# Side-chain swaps in a nanobody against a Vibrio ASCH domain protein

The starting design is a 119-residue nanobody (VHH) modelled against an ASCH domain-containing protein from Vibrio. Its CDR1 lies along the target's strands, CDR2 reaches from those strands to a helical surface, and CDR3 rests on a loop.

Target sequence: MAQFDYKKITKKTKKLIRAAGAQFTVERNGRKRRGYMVMDGVEKGWRDDHLTETETATCICDIEVLQGDVLSFTKLRVEYRVVDSSPEQPNGEPIYWNVSISR

Starting nanobody: QLQLVESGGGLVQPGGSLRLSCEASGFTIWLRVMYWYRQAPGKQRELVAFIPALDLAYYADSVKGRFTISRDNAKNTVYLQMNSLRPEDTAIYYCAKDDDAAPLPLLYWGKGTPVTVSS

Backbone model:
Amino acid sequence: MAQFDYKKITKKTKKLIRAAGAQFTVERNGRKRRGYMVMDGVEKGWRDDHLTETETATCICDIEVLQGDVLSFTKLRVEYRVVDSSPEQPNGEPIYWNVSISR
Amino acid sequence: QLQLVESGGGLVQPGGSLRLSCEASGFTIWLRVMYWYRQAPGKQRELVAFIPALDLAYYADSVKGRFTISRDNAKNTVYLQMNSLRPEDTAIYYCAKDDDAAPLPLLYWGKGTPVTVSS
């Protein structure tokens, strides 16, 4: 009998991410998935000729995303590319992903 | 280079308190799961507490209500406040994180800090 209820921990952690996060979709190999992402450490910049923003952010999300994925945030009307993704996995099973994104 | 350095261990009487610190360098602790494990003589290393992002801490049943895990992101440090200590809390305490570089789920460990609770 495990001392920690990792199923309950996973469910609770993902529930918090969904409550605090922005909804996104990602499409890979014709399959569309929905997830939630809490952004922290957002850094903005500007391109030369006009107010084209560049943004990079460190995030957590409730579903697996892979380097190169394009995340579409419909309500925010933006897209970001996944630069890096690592699972956080206290029992060897991921409870969320630590993700770097940019646009 | 990555380091986890534990401190704050020592000899304490039953009912006493200690605060362990784990200072991280070579990476930032924010948004990561950080762990405290302990290993008593003759026993396997066991998970005591961990703290994922959003600071929702989890504890082993044997320490609930007595131990508190926390983090200070500005100091890049994780703490374990241990109150109402008992002789069975005697162990070497280790700070840990998931090893991002490994192809398998492995932990990256600190060197440990010994805690002795004398009866």

Residues are numbered sequentially along each chain, not by an antibody scheme. Every structure and outcome here comes from computation, and no affinity has been measured.

In the starting model, binder L31, V33 and A53 make backbone hydrogen bonds with the strand region around target E88, Y96 and N98. Binder F50, L54, L56 and Y58 cover the helical surface, while binder Y35, D98 and P105 meet the loop carrying target Q89, P90 and G92. Each candidate alters the running best, which at first is this design.

## CDR1 and the surface around target P90

The first candidate is V33R. Binder V33 lies against target E88 and Y96 and makes a backbone hydrogen bond to that glutamate. Relative to the running best, predicted binding deteriorates sharply. No reliable pose emerges. Arginine could in principle pair with the glutamate, but it is probably too long for a site where the chains approach so closely.

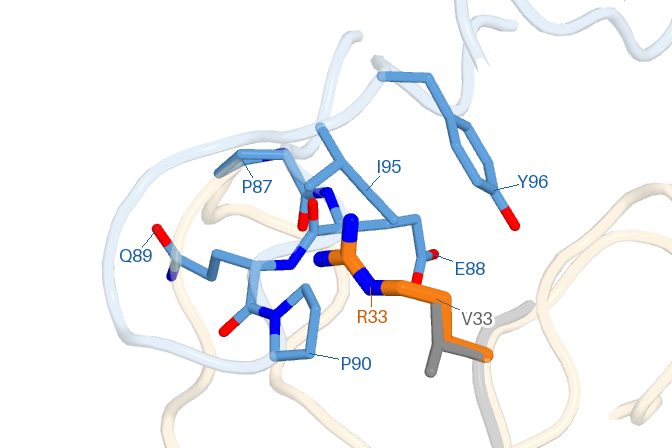
V33R laid onto the earlier pose, with the old side chain gray, the new one orange, and target residues including E88 and Y96 blue. Only one of the repeated predictions is pictured each time, with dashes for its possible hydrogen bonds; the discussion ignores those that don't recur across predictions.

I29V shortens a CDR1 residue that has no steady contact with the target. The swap weakens predicted binding, and the complex cannot be placed with confidence. Contacts do not explain this, though isoleucine may support the loop's shape.

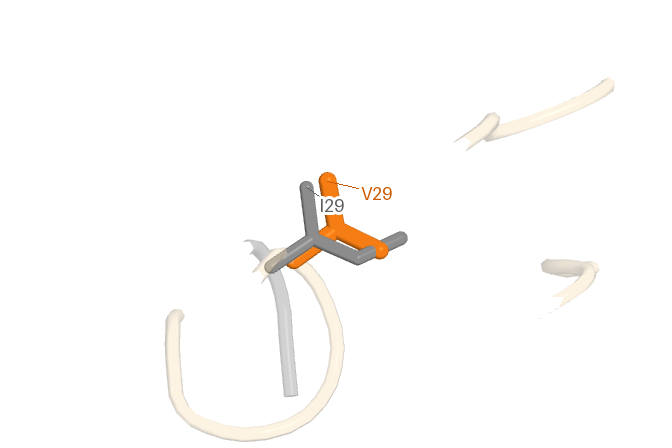
I29V laid onto the earlier pose, with no target residue near enough to draw.

Y35F removes the hydroxyl from a binder tyrosine that rests on target P90. If this swap is made, the nanobody is expected to bind far worse. The pose becomes uncertain. Since the ring is retained, the hydroxyl seems to matter, although it has no evident partner on the target.

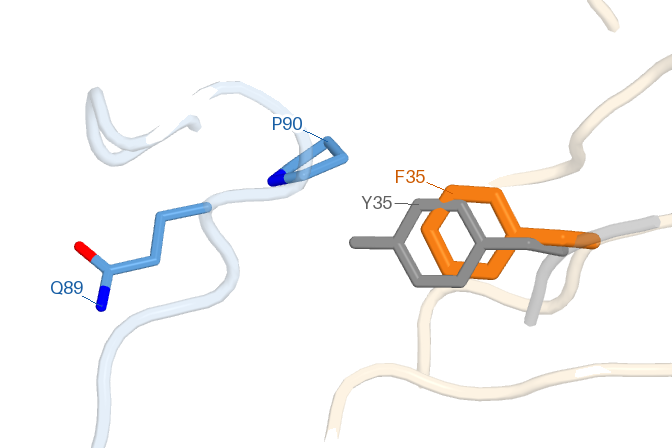
Y35F beside target Q89 and P90.

F50V replaces the CDR2 ring that touches target F4, Y6, I9 and P90. In the prediction, this variant looks like a far worse binder than the running best. It has no dependable pose, and valine is probably too small to span the gap between helix and loop.

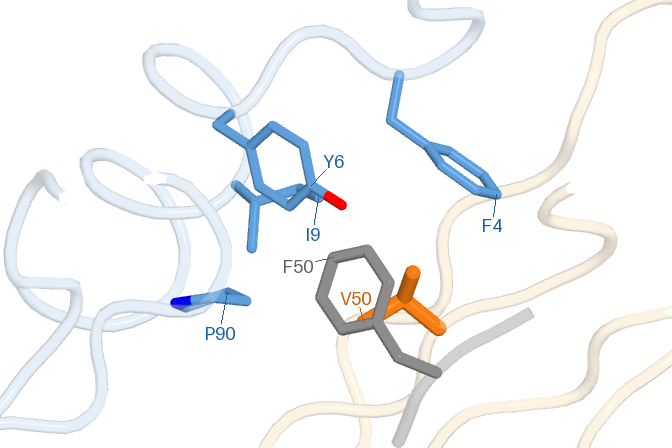
F50V among target F4, Y6, I9 and P90.

W30K changes a CDR1 tryptophan with no lasting target contact. The computation suggests that it may make the nanobody a more potent binder. The new lysine lies against target D40 and forms a salt bridge with it, so the gain plausibly comes from a complementary charge at a previously idle position. W30K is carried forward.

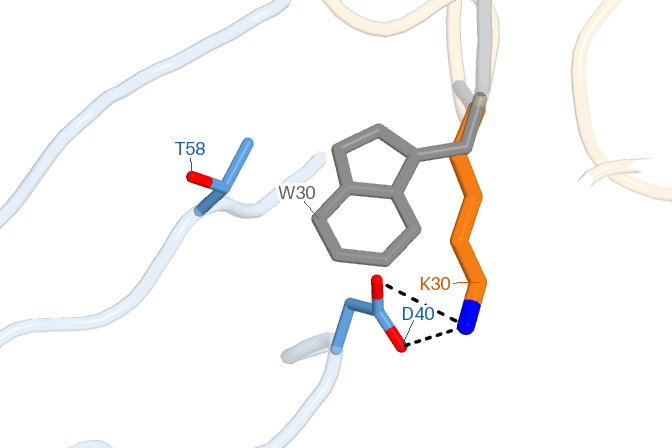
W30K with target D40 and T58.

## CDR2 at the patch around target L16

L54R puts a charge where binder L54 contacts target L16 and I60. The computed verdict is that it strongly destabilizes binding. The model finds no convincing pose, probably because these hydrocarbon side chains cannot compensate arginine for the water it would lose.

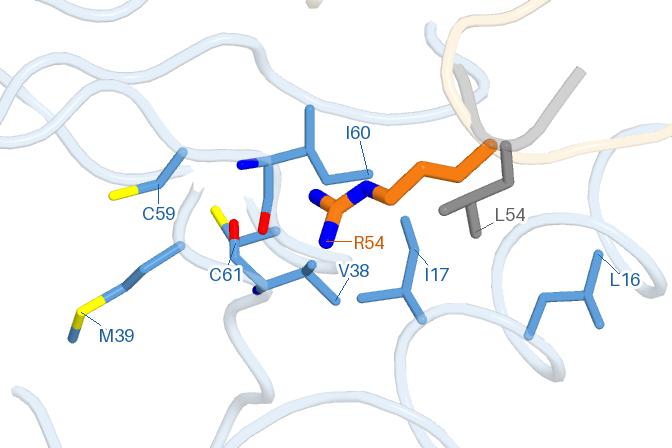
L54R laid onto the earlier pose, near target L16, I17, V38 and I60.

L54F exchanges the same leucine, against target L16 and I60, for an aromatic ring. Predicted binding improves on the running best. Phenylalanine keeps both contacts and adds target I17, which suggests that it fills the nonpolar patch more fully. Elsewhere, binder R32 now touches target N98, and binder D61 gains a backbone hydrogen bond to target Q3. The running best becomes W30K/L54F.

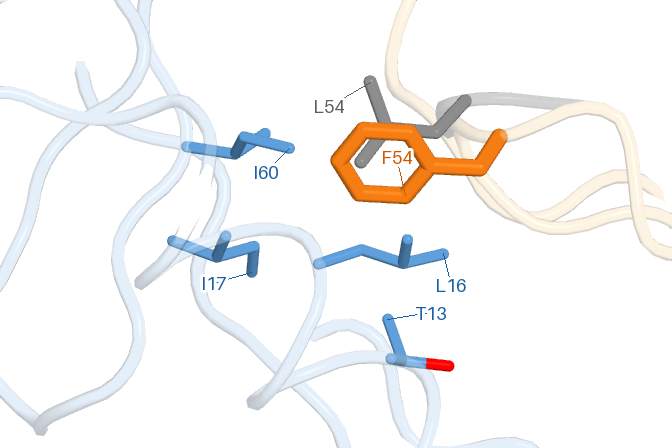
L54F with target T13, L16, I17 and I60.

## CDR1, CDR3 and the target's Q89 loop

Y35W enlarges the binder ring that sits on target P90. This greatly weakens modelled binding. No trustworthy pose results, perhaps because the bulkier indole cannot fit where tyrosine does.

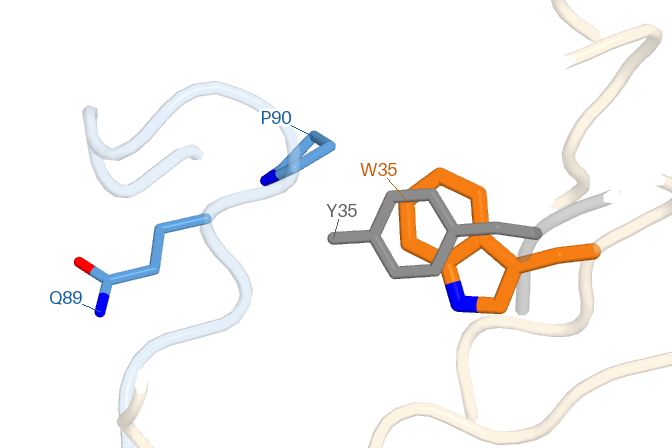
Y35W next to target Q89 and P90.

Y35F is now made in the W30K/L54F background, where the tyrosine still meets target P90. With this swap, the nanobody is predicted to bind much worse. Phenylalanine keeps the proline contact, but the pose shifts: binder R32 loses its packing against target E88 and N98, and binder F50 leaves target P90. The hydroxyl may help hold an arrangement on which neighbouring contacts depend.

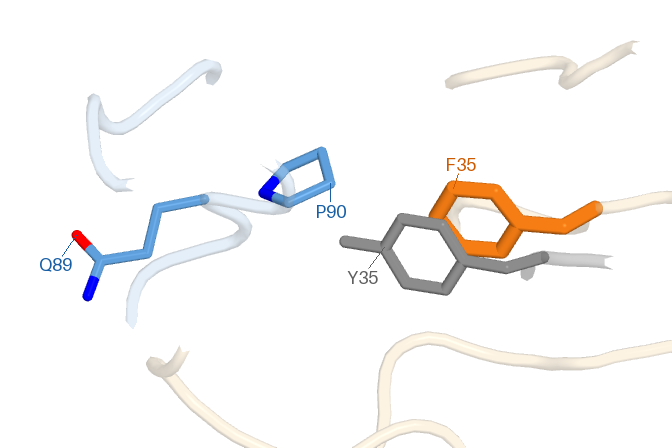
Y35F shown with target Q89 and P90.

L106S puts a small polar residue in place of a CDR3 leucine that makes no consistent target contact. The variant looks, by prediction, like a better binder than the running best. Serine makes no steady contact either, and the hydrogen bond from binder D61 to target Q3 disappears, so the contacts leave the gain unexplained. The running best becomes W30K/L54F/L106S.

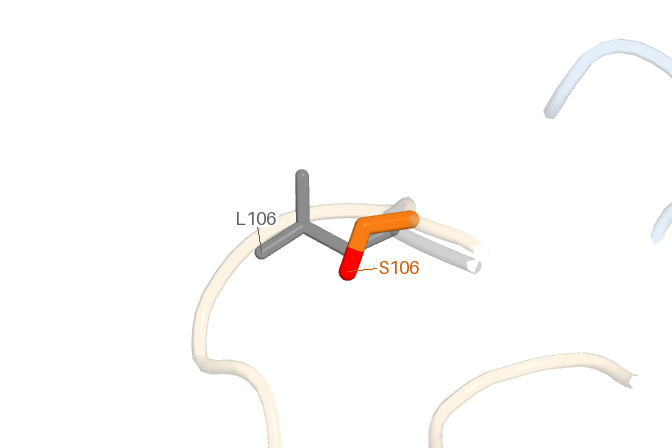
L106S, with no target residue close enough to show.

Y35I trades the binder tyrosine on target P90 for a branched aliphatic residue. The model indicates that this may leave the nanobody far less potent at binding. Isoleucine only grazes the proline, which binder V33 now touches, while binder D100 and P105 lose contact with target S86 and Q89, respectively. Taken together, the swaps at this position suggest a need for both tyrosine's shape and its hydroxyl.

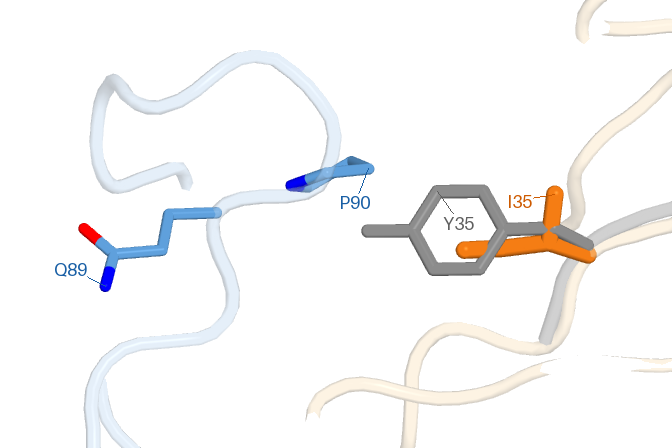
Y35I near target Q89 and P90.

## CDR2 between helix and strands

F50W enlarges the binder ring lying among target F4, Y6, I9 and P90. The predicted effect on binding is strongly destabilizing. Tryptophan retains those partners and adds target I95, but binder R32 stops packing against target E88. With valine also disfavored, the site seems suited to phenylalanine's size, and an extra contact need not mean a better fit.

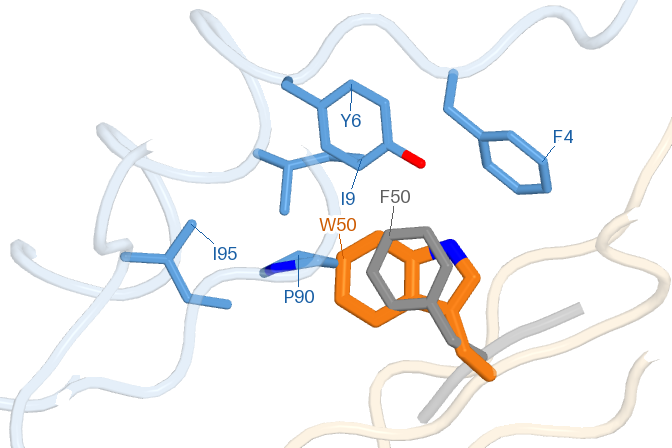
F50W among target F4, Y6, I9, P90 and I95.

A53L extends a binder alanine that touches target Y96 and makes a backbone hydrogen bond to it. Compared with the running best, computed binding deteriorates. Leucine still touches the tyrosine and reaches target I17 and I60, but the hydrogen bond is gone and binder F54 loses target I60. The larger side chain probably competes with its neighbour for space.

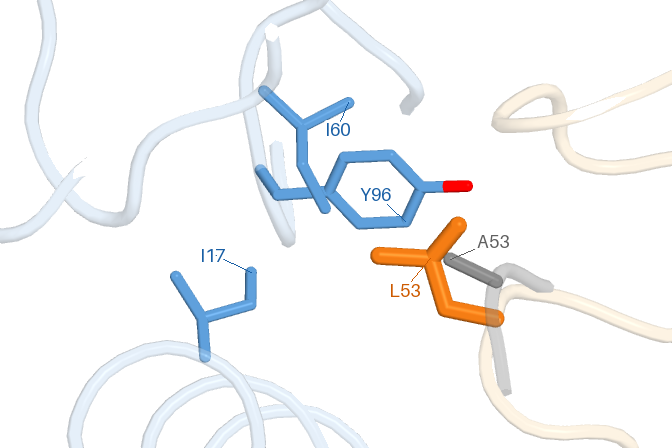
A53L with target I17, I60 and Y96.

## Charges around target E88

R32Q neutralizes a CDR1 arginine that lies against target E88 and forms a salt bridge with it. The swap severely weakens predicted binding. No pose can be assigned reliably. Glutamine can make hydrogen bonds but cannot replace the charge pairing, which is the likely loss.

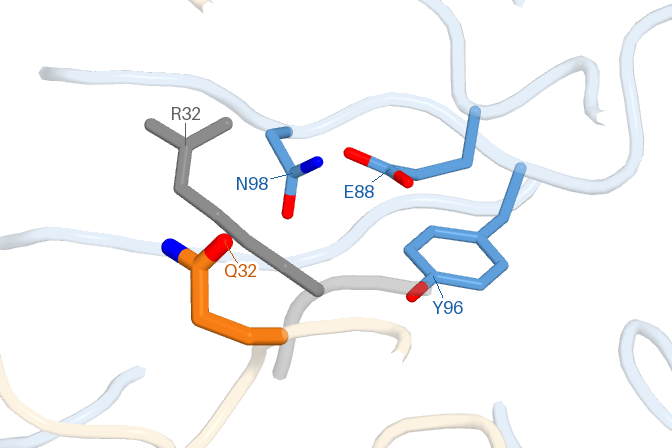
R32Q with target E88, Y96 and N98.

D98Y replaces a CDR3 aspartate that touches target Q89 and hydrogen bonds to its backbone, while sitting near the like charge of target E88. If it is made, the nanobody is expected to bind far worse. Tyrosine contacts target P90 instead, and target E88 loses its packing and salt bridge with binder R32 and its backbone hydrogen bond with binder V33. Any relief of repulsion appears outweighed by damage to this polar network.

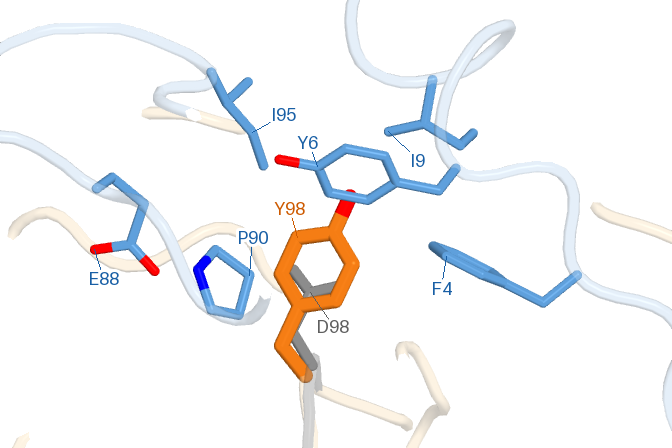
D98Y with the old binder laid onto the new pose, near target residues including E88, P90 and I95.

## The helical face and the polar contacts of CDR3

L56Y introduces a ring where binder L56 leans on target K12 and L16. In the model, this variant looks neither better nor worse than the running best. Tyrosine keeps the same partners, and binder D61 regains its backbone hydrogen bond to target Q3. Either side chain seems able to cover this surface, and the running best keeps leucine.

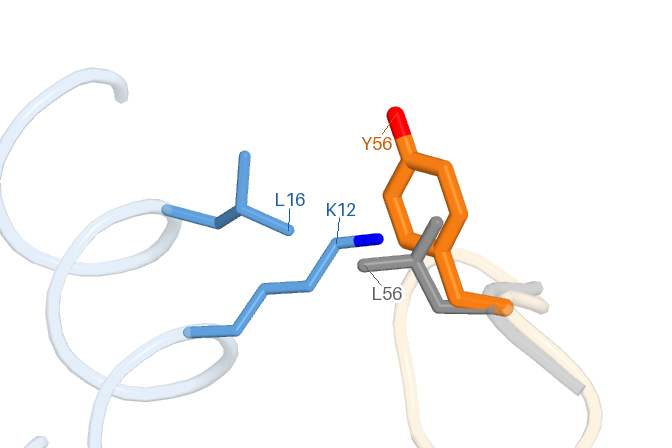
L56Y against target K12 and L16.

D98P puts proline in place of the binder aspartate that bonds to the backbone of target Q89, close to target E88. The prediction is that it may make binding much less potent. Proline merely brushes the glutamate and cannot supply the hydrogen bond. Binder F54 gains target V38, but binder R32 loses its packing on target E88, and binder V33 loses both its bond to that residue and its contact with target Y96. As with tyrosine, removing aspartate seems to unsettle CDR1.

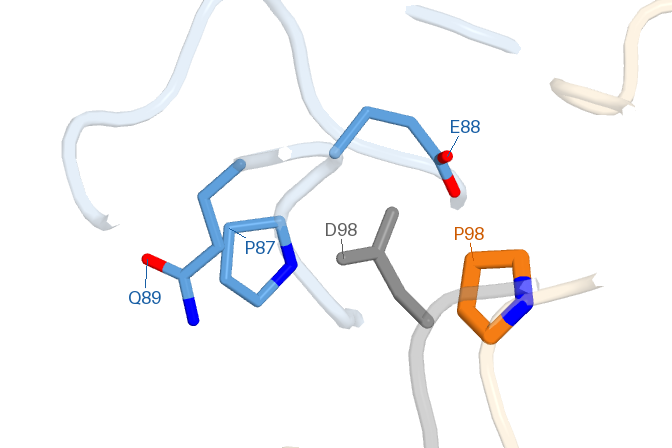
D98P beside target P87, E88 and Q89.

F54M substitutes a flexible chain for the binder ring on target L16, I17 and I60. The computed verdict is a large destabilization of binding. Methionine turns toward target V38, M39 and D40, while binder L31 picks up target T58 and binder A53 picks up target I60. Hydrophobicity alone appears insufficient, and the ring's shape probably keeps the side chain on the helical patch.

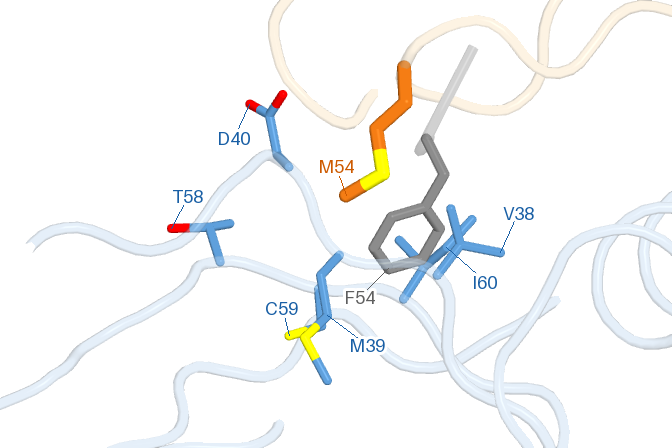
F54M with the old binder laid onto the new pose, near target V38, M39, D40 and I60.

## The whole interface

The best design overall is W30K/L54F/L106S. It is predicted to bind far better than the start, and its interface is modelled with confidence.

Final nanobody: QLQLVESGGGLVQPGGSLRLSCEASGFTIKLRVMYWYRQAPGKQRELVAFIPAFDLAYYADSVKGRFTISRDNAKNTVYLQMNSLRPEDTAIYYCAKDDDAAPLPSLYWGKGTPVTVSS

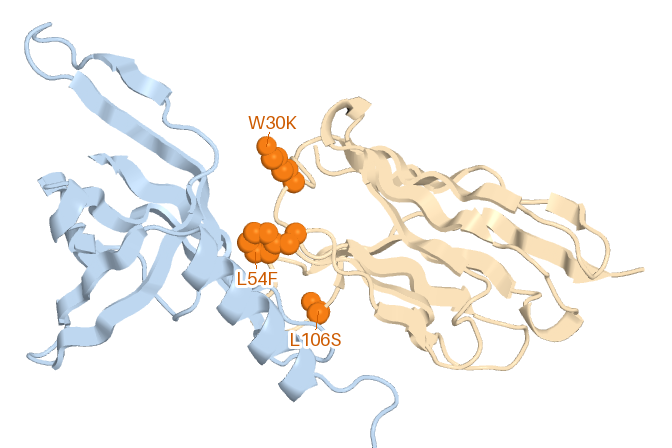
The final complex, with the target pale blue, the binder pale orange, and side chains that differ from the start as orange spheres.

The predictions favor closely fitted hydrophobic side chains in CDR2: binder F50 between the helix and target P90, and binder F54 on target L16, I17 and I60. Binder position 56 accepts leucine or tyrosine. Compact residues suit the backbone hydrogen bonds at binder V33 and A53, and tyrosine is preferred over every alternative tried at binder position 35.

Among polar contacts, the models favor positive charges at binder K30 and R32, facing target D40 and E88, and binder D98 bonded to the backbone of target Q89 despite the nearby like charge. Away from direct contact, they prefer binder I29 and S106, for reasons that remain unclear.

The predictions argue against placing charge on the nonpolar patch, adding bulk beside the backbone hydrogen bonds, resizing the fitted aromatic rings, or dismantling the polar network around target E88.